# Nanobody mutants against an Acinetobacter addiction module antidote protein

The target was an addiction module antidote protein from Acinetobacter.

Target sequence: MNKFDESKYINDEDSLLDYLEAIFEEADNDQNIILSGLSEVSKSIGIKKISEKTQLDRTHLYRAIKEDSNPTLSTFLKILDSLDLSLRVTRK

Starting nanobody (numbered sequentially along the chain): QVQLVESGGGLVQAGGSLRLSCAASGFTFRIIFMAWYRQAPGKEREWVAAIRTSTGKTRYADSVKGRFTISRDNAKNTVYLQMNSLKPEDTAVYYCNVPAISPDKPIAGYWGQGTQVTVSA

Backbone model:
Amino acid sequence: MNKFDESKYINDEDSLLDYLEAIFEEADNDQNIILSGLSEVSKSIGIKKISEKTQLDRTHLYRAIKEDSNPTLSTFLKILDSLDLSLRVTRK
Amino acid sequence: QVQLVESGGGLVQAGGSLRLSCAASGFTFRIIFMAWYRQAPGKEREWVAAIRTSTGKTRYADSVKGRFTISRDNAKNTVYLQMNSLKPEDTAVYYCNVPAISPDKPIAGYWGQGTQVTVSA
Repeated sequence: MNKFDESKYINDEDSLLDYLEAIFEEADNDQNIILSGLSEVSKSIGIKKISEKTQLDRTHLYRAIKEDSNPTLSTFLKILDSLDLSLRVTRK
Repeated sequence: QVQLVESGGGLVQAGGSLRLSCAASGFTFRIIFMAWYRQAPGKEREWVAAIRTSTGKTRYADSVKGRFTISRDNAKNTVYLQMNSLKPEDTAVYYCNVPAISPDKPIAGYWGQGTQVTVSA
């Protein structure tokens, strides 16, 4: 199976976040690619840790970051904040 | 179909050098990293090094910093791992790994078949 395996690909949180940054850069604003990357990194870091930092329950987090989801901007920003990430806008 | 083929493994004395190659073919979508992992007998597969295709930025596991260098041929989908000052502890099967982004699908990770590196004392 060729699924992403964050635990074997990336040894620490900083490298996981650099990987996520690269995904966002290459996603060309495709929501499903962005959410897929966020989902994979969040699984590696641990949904429990993110739930505690964001005060979102785990069921809400799973729903918010799965493929084909449409989380609120507020929920998306809370997850980024829990990862010590912020949005930046760059011109193409 | 996507294929990753590792080469360059072999038997080498401690203190020696080897250069691994990974040739990627069949990719019709963007590659975001090219990476090397290794797995020693009886141990879990561990990350060794990675190069980000958009920036060329490299990262290394602490155990190989200063001894291993990852590089990529910009004209080819080929990644290299130069391994210097090899130790018996570097003995493992080395795998190439490529996470990629598809326009129709979320992130997919691809693995090669691996190449054996054996470092004798």

All structures and binding effects described here were predicted by computation, not measured.

## P106R

The CDR3 mutation P106R was predicted to be helpful. The starting nanobody had no reliable modelled position on the target, whereas the mutant docked with R106 lying against target E67 and forming salt bridges to E67 and D68. A long, positive side chain plausibly suited this acidic patch, although removing proline may also have freed the loop. The mutant became the current lead.

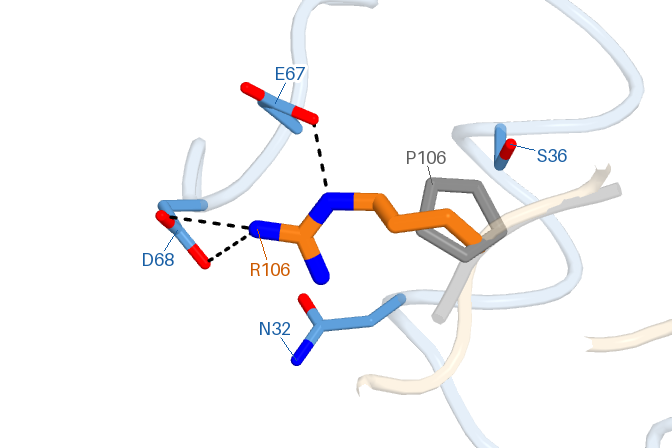
P106R near target N32, S36, E67 and D68, with the old side chain gray, the new one orange and target residues blue. Dashes in these pictures mark polar contacts in a single prediction; the description keeps to bonds found in a majority of the models.

## F33R and K105R

Combining F33R in CDR1 with K105R in CDR3 was also predicted to be helpful. Binder R33 kept the phenylalanine's contacts with target Y19 and A22 and added a salt bridge to D18. Like the lysine before it, R105 paired with target D30 and rested against I33.

The nanobody shifted, bringing its framework W47 from target Y9 to D14 and S15 and giving its R45 a backbone hydrogen bond with target N11. Binder R30 and S54 lost contacts with target E26 and E25, respectively. The added charge pair offered a likely explanation for the gain, but neither mutation was tested alone. Both were carried forward.

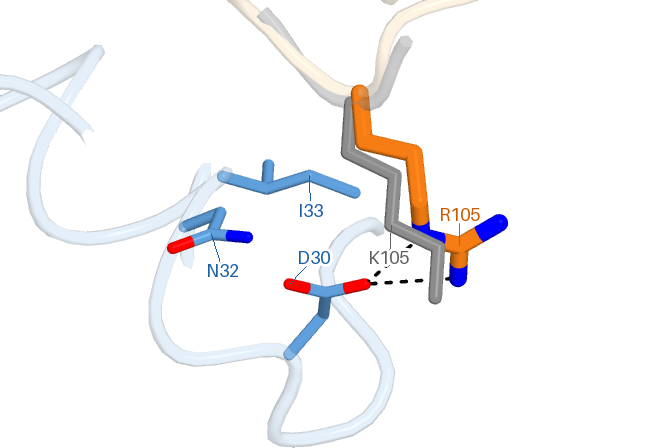
K105R beside target D30, N32 and I33.

## R33Q and R106F

The mutant carrying R33Q and R106F was predicted to be harmful to binding. Q33 offered target D18 a hydrogen bond in place of a salt bridge and no longer lay against Y19 and A22. F106 only grazed target I33 and S36, giving up the pairing with E67. Each mutation removed a positive charge facing an acidic residue, so either could have contributed. The current lead was retained.

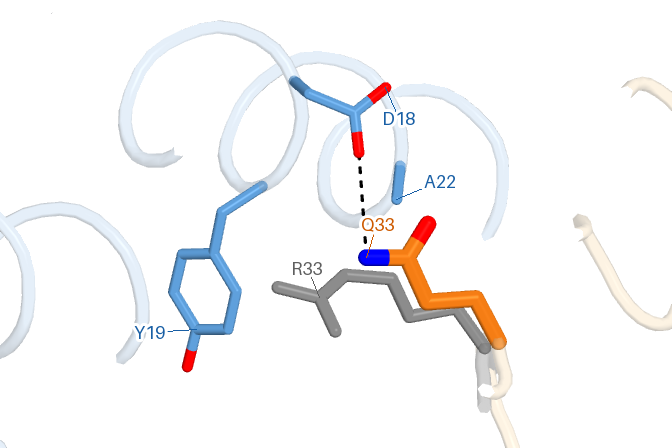
R33Q with target D18, Y19 and A22.

## R52Q, R105Y and I107Q

Together, R52Q in CDR2 and R105Y and I107Q in CDR3 were predicted to be very harmful, and no dependable complex emerged. In the current lead, R52 formed salt bridges with target D18, E21 and E25, and R105 with D30. I107 sat against target I23, I33, S36, G37 and E40. Neutralizing both arginines while putting a polar amide on a partly nonpolar surface probably undermined several anchors at once. None of the mutations was kept.

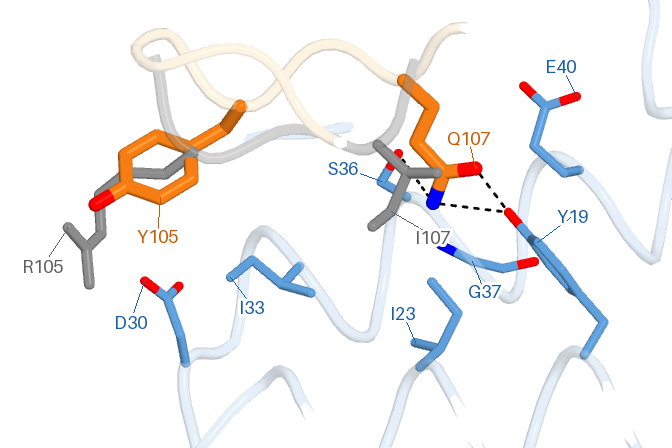
I107Q and R105Y among target Y19, I23, D30, I33, S36, G37 and E40.

## I32E and R33F

The CDR1 pair I32E and R33F was predicted to be strongly harmful and was discarded. The mutant could not be placed with confidence. Binder I32 had lain against target A22, I23 and E26, where a glutamate would presumably meet both nonpolar surface and a repelling charge. R33F removed the means of pairing with target D18. An earlier lead had docked with F33, which cast suspicion on I32E without isolating it.

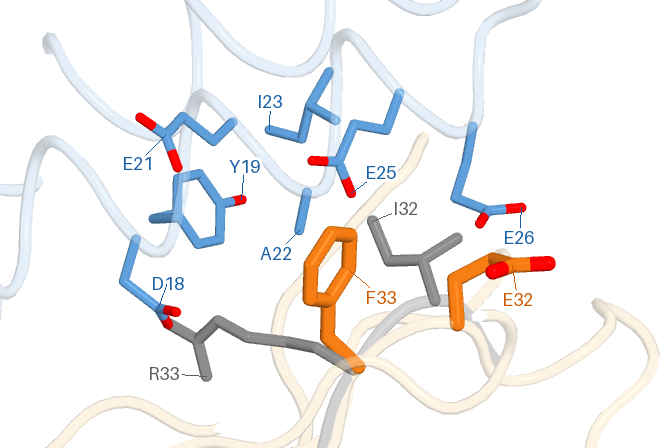
R33F and I32E, overlaid on the earlier design's pose, near target D18, Y19, A22, I23 and E26.

## R30E and G109N

R30E in CDR1 with G109N in CDR3 was predicted to be helpful. N109 formed a hydrogen bond to target Y9, where glycine had made no lasting contact. Binder E30, however, gave up the arginine's salt bridge and hydrogen bond with target E26 and set a negative charge beside it. The contacts therefore pointed to N109 as the likelier source of the gain, though the mutations were not separated. This double mutant became the current lead.

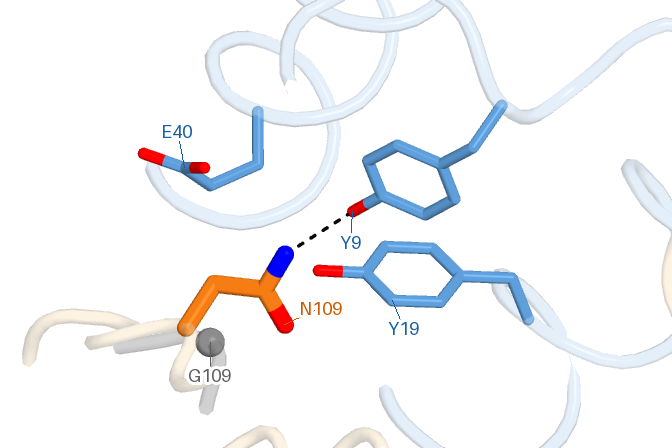
G109N near target Y9, Y19 and E40.

## R33N, R105S and N109Y

The prediction for R33N, R105S and N109Y was very harmful, with no trustworthy binding arrangement. Asparagine and serine were short, neutral replacements for the arginines that had reached target D18 and D30. Tyrosine added bulk where N109 had hydrogen-bonded to target Y9. Lost charge pairing was a reasonable explanation, but the individual effects could not be resolved, and the current lead stood.

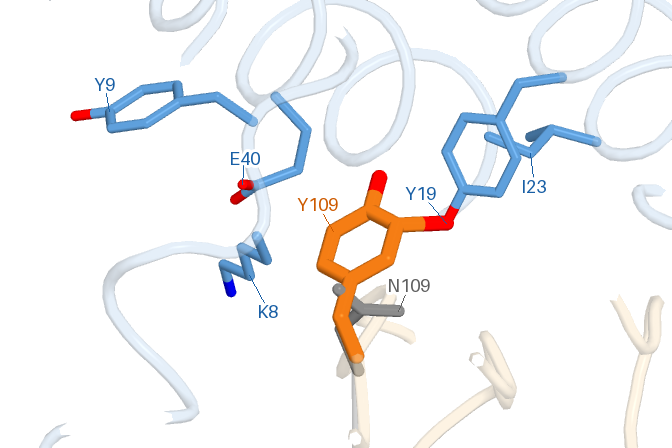
N109Y with target K8, Y9, Y19, I23 and E40.

## R59H and R106M

R59H in CDR2, made together with R106M, was predicted to be harmful. H59 lost the arginine's salt bridge to target E21, instead touching D14 and S15 and hydrogen-bonding to D18. M106 left target E67 and made only glancing contact with I33 and S36. As the nanobody moved, its I32 gained contact with target Y19 and A22, but its R33 lost the salt bridge to D18. Neither mutation was adopted.

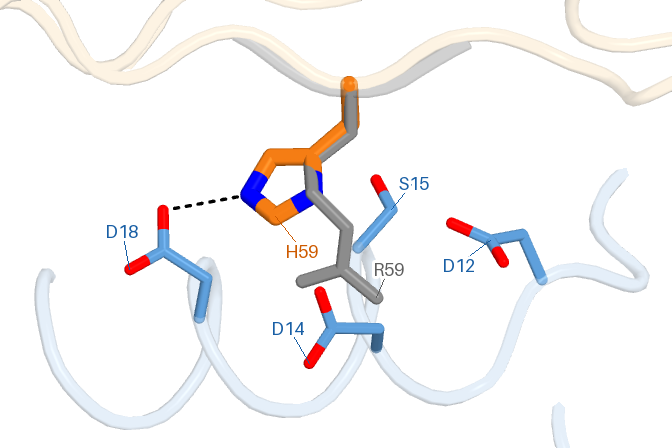
R59H near target D12, D14, S15 and D18, with the old binder overlaid on the new pose.

## I32L, I101L and R106Y

Combining I32L, I101L and R106Y was predicted to be highly harmful. Binder L32 still touched target E26 but no longer I23, while L101 in CDR3 kept target I33 and lost E26. Y106 lay against target E67, as arginine had, and binder R105 lost its backbone hydrogen bond to target I33. Leucine branches farther from the backbone than isoleucine and may have fitted these surfaces less closely, although the charge removed at position 106 could also have mattered. The mutant was set aside.

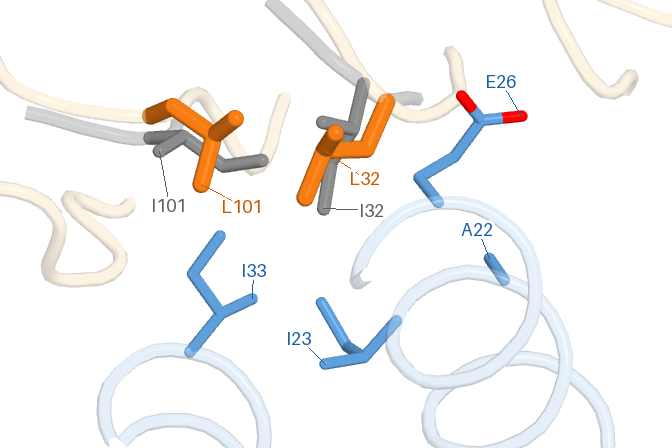
I32L and I101L beside target A22, I23, E26 and I33.

## R33W and R105Y

The aromatic pair R33W and R105Y was predicted to be very harmful, leaving the current lead in place. No credible complex was obtained. Each arginine had combined a salt bridge with close contact along its side chain, R33 at target D18, Y19 and A22, and R105 at target D30, N32 and I33. Large rings could in principle supply surface contact, but not the positive charge, which may explain the result.

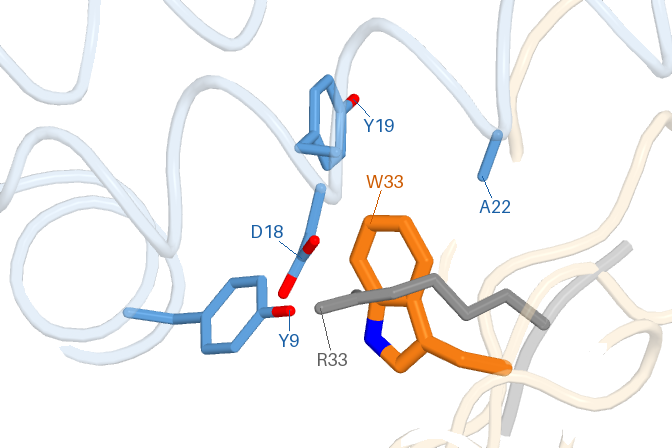
R33W with target Y9, D18, Y19 and A22.

## R59H

On its own, R59H was predicted to be harmful and was not kept. Histidine again traded the salt bridge with target E21 for contacts with D14, S15 and D18. The same shift followed, costing binder R33 its pairing with target D18 and binder R45 its backbone hydrogen bond with N11. R59H was thus sufficient for the rearrangement seen alongside R106M. The shorter, largely neutral side chain apparently drew the nanobody into a less favorable position.

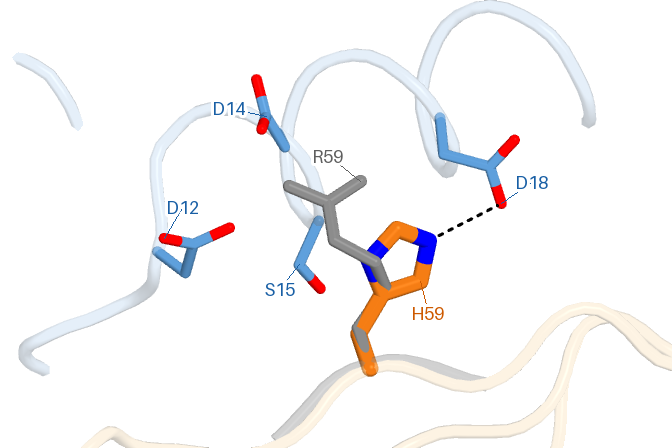
R59H and target D12, D14, S15 and D18, with the old binder superimposed on the new pose.

## I107V

Shortening the CDR3 side chain with I107V was predicted to be harmless, with little change either way. Valine kept the contacts with target I23 and S36 and the backbone hydrogen bond to S36, and touched G37 instead of I33 and E40. Binder I32 gained contact with target A22. The site seemed to accept either of these branched, nonpolar residues. With no clear gain, the current lead kept I107.

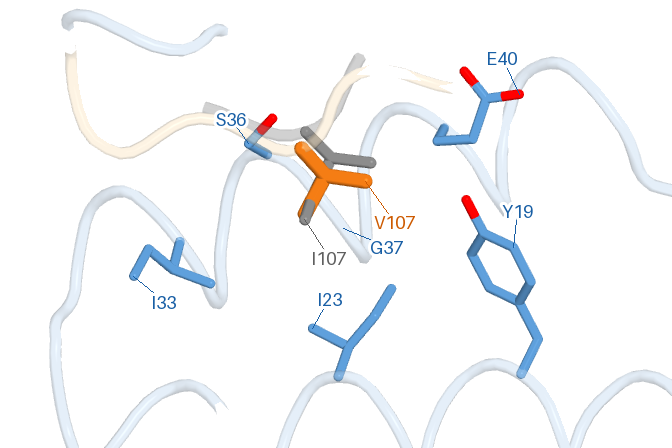
I107V among target Y19, I23, I33, S36, G37 and E40.

## I101V, R105H and N109Y

Three CDR3 mutations, I101V, R105H and N109Y, were jointly predicted to be very harmful. V101 touched target I33 but no longer E26. H105 made a hydrogen bond to target D30 in place of the salt bridge and lost both the N32 contact and the backbone bond to I33. Y109 lay against target Y19 and E40 but made no hydrogen bond to Y9. The new aromatic contact apparently did not offset these losses, and the mutant was dropped.

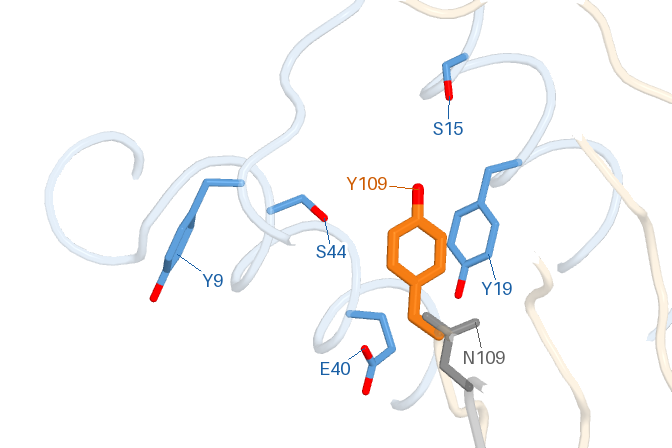
N109Y near target Y9, S15, Y19, E40 and S44.

## R33Y and S54E

Pairing R33Y with S54E in CDR2 was predicted to be severely harmful. Y33 preserved the contacts with target Y19 and A22 but not the salt bridge to D18. E54 replaced a hydrogen bond to target E26 with a probably repulsive approach between carboxylates. Binder R52 also lost its salt bridges to target D18 and E21. Both mutations made the nanobody more negative opposite an acidic helix, a likely cause of the decline, and neither was retained.

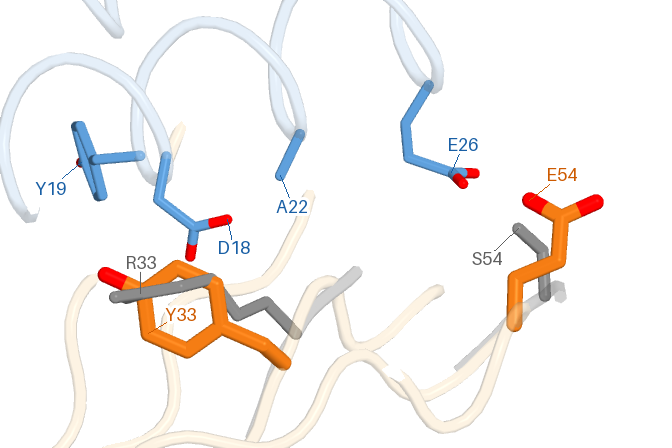
R33Y and S54E with target D18, Y19, A22 and E26.

## R33H, R105Q and N109I

A very harmful effect was predicted for R33H, R105Q and N109I together. H33 and Q105 still reached target D18 and D30, respectively, but through hydrogen bonds instead of salt bridges. I109 touched target E40 and had no polar side chain to offer Y9. Binder I32 also lost contact with target I23. The result suggested that hydrogen bonds were poor substitutes for charge pairs, though N109I may have shared the blame. The current lead was unchanged.

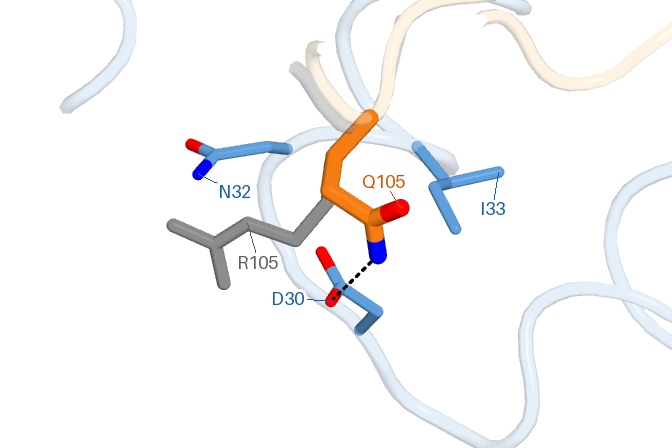
R105Q beside target D30, N32 and I33.

## R105Y and N109Y

Introducing tyrosines through R105Y and N109Y was predicted to be very harmful. The mutant had no well-defined position on the target even though its CDR1 and CDR2 arginines were intact. This suggested that the CDR3 interactions, R105 with target D30 and N109 with target Y9, mattered in their own right, or that the loop could not accommodate both rings. The mutations were not carried forward.

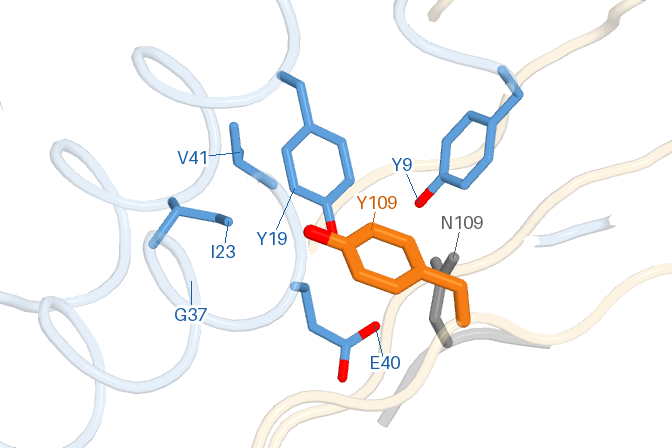
N109Y, overlaid on the earlier design's pose, near target Y9, Y19, I23, G37, E40 and V41.

## E30R, P99V and I107V

The reversion E30R, combined with P99V and I107V in CDR3, was predicted to be helpful. Binder R30 restored the salt bridge to target E26, ending the opposition of negative charges. V99 touched target Y19, as proline had, and V107 occupied much the same site as isoleucine. Framework E44 of the nanobody gained contact with target N11.

Because I107V alone had changed little, the restored charge pair was the simplest explanation, although an effect of P99V on loop shape could not be excluded. All three mutations entered the current lead.

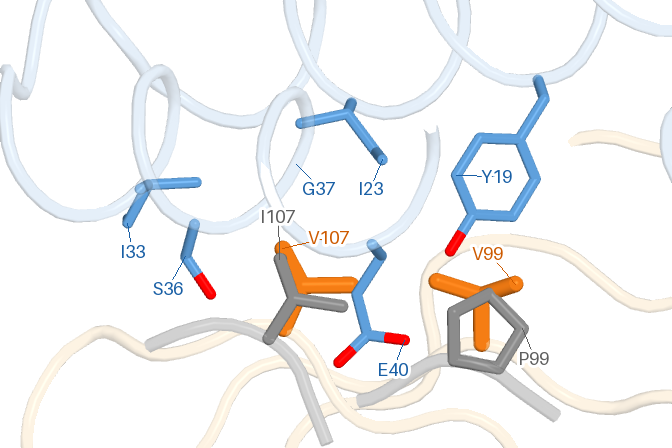
I107V and P99V with target Y19, I23, I33, S36, G37 and E40.

## A100V and A108E

The CDR3 mutations A100V and A108E were predicted to be harmless but offered no clear benefit. Neither position made persistent contact with the target before or after, which probably explained why added bulk and charge were tolerated. Binder R45 lost its contact with target Y9 without evident cost. The current lead kept both alanines.

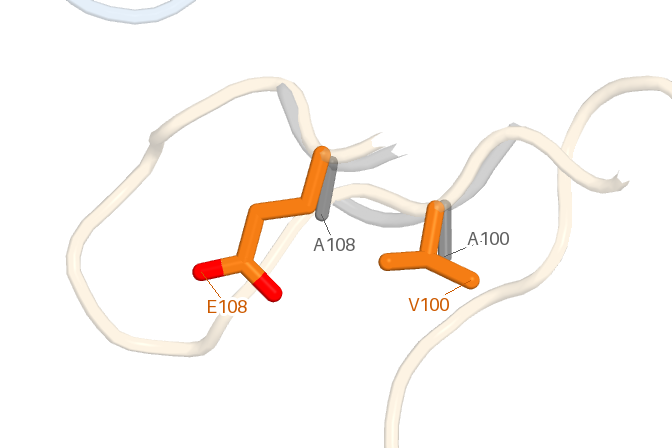
A100V and A108E, with no target residue near enough to be drawn.

## R52Y and N109E

R52Y together with N109E was predicted to be very harmful. Y52 lay against target D18, Y19 and A22 but lacked the arginine's salt bridges to D18, E21 and E25. N109 had by then been hydrogen-bonding to both target Y9 and Y19, whereas E109 touched only F4. The nanobody shifted, and its R33 lost contact with target D18, Y19 and A22. A new salt bridge from binder E44 to target K8 apparently could not compensate, and the mutant was rejected.

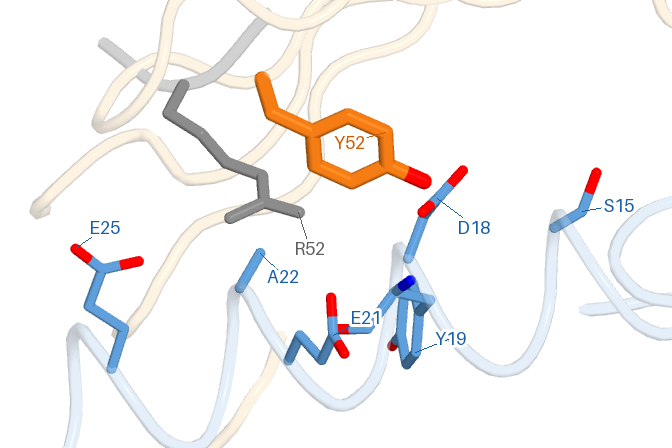
R52Y near target S15, D18, Y19, E21, A22 and E25.

## The final design and what the target favored

The best design was the lead produced by E30R, P99V and I107V. It differed from the starting nanobody by F33R, P99V, K105R, P106R, I107V and G109N, had a confidently modelled interface and was predicted to bind far better.

Final sequence: QVQLVESGGGLVQAGGSLRLSCAASGFTFRIIRMAWYRQAPGKEREWVAAIRTSTGKTRYADSVKGRFTISRDNAKNTVYLQMNSLKPEDTAVYYCNVVAISPDRRVANYWGQGTQVTVSA

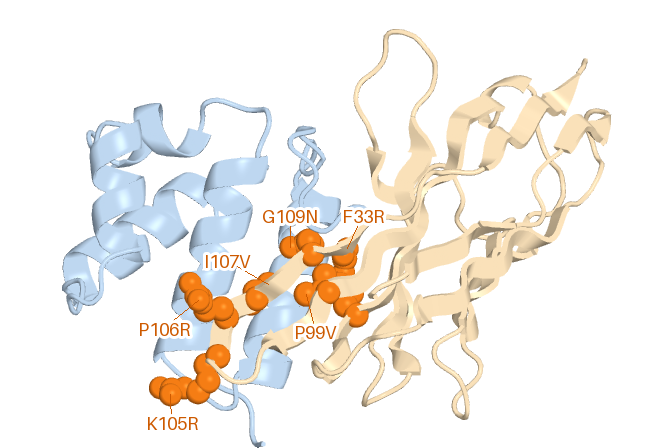
The final complex, with the target pale blue, the binder pale orange and side chains that differ from the start as orange spheres.

Above all, the predictions favored long, positive side chains opposite the target's acidic residues. Along the helix bearing target D18, E21, E25 and E26, binder R33 paired with D18, R52 with D18, E21 and E25, R59 with E21, and R30 with E26. Binder R105 engaged D30 in the adjoining loop, as lysine also had. R106 helped early but made no steady contact in the final complex. Among the replacements for these arginines, only R59H was tested alone, so their individual importance remained an inference.

Between the charge pairs, the predictions favored branched, nonpolar residues: binder I32 against target I23, V99 against Y19, I101 against I33, and valine or isoleucine at position 107 against I23 and S36. Small polar residues suited positions 54 and 109, with serine bonding to target E26 and asparagine to Y9 and Y19. The nanobody's framework also took part, placing Y37 and W111 against target Y9 and W47 against D14, S15 and D18. Binder positions 100 and 108 appeared permissive.

The predictions argued against exchanging the interface arginines for neutral or aromatic residues, even ones that kept a hydrogen bond. They also disfavored mutants with glutamate at binder positions 32, 54 or 109, tyrosine or isoleucine at 109, or leucines at 32 and 101, although each of these was seen only in combination with other mutations.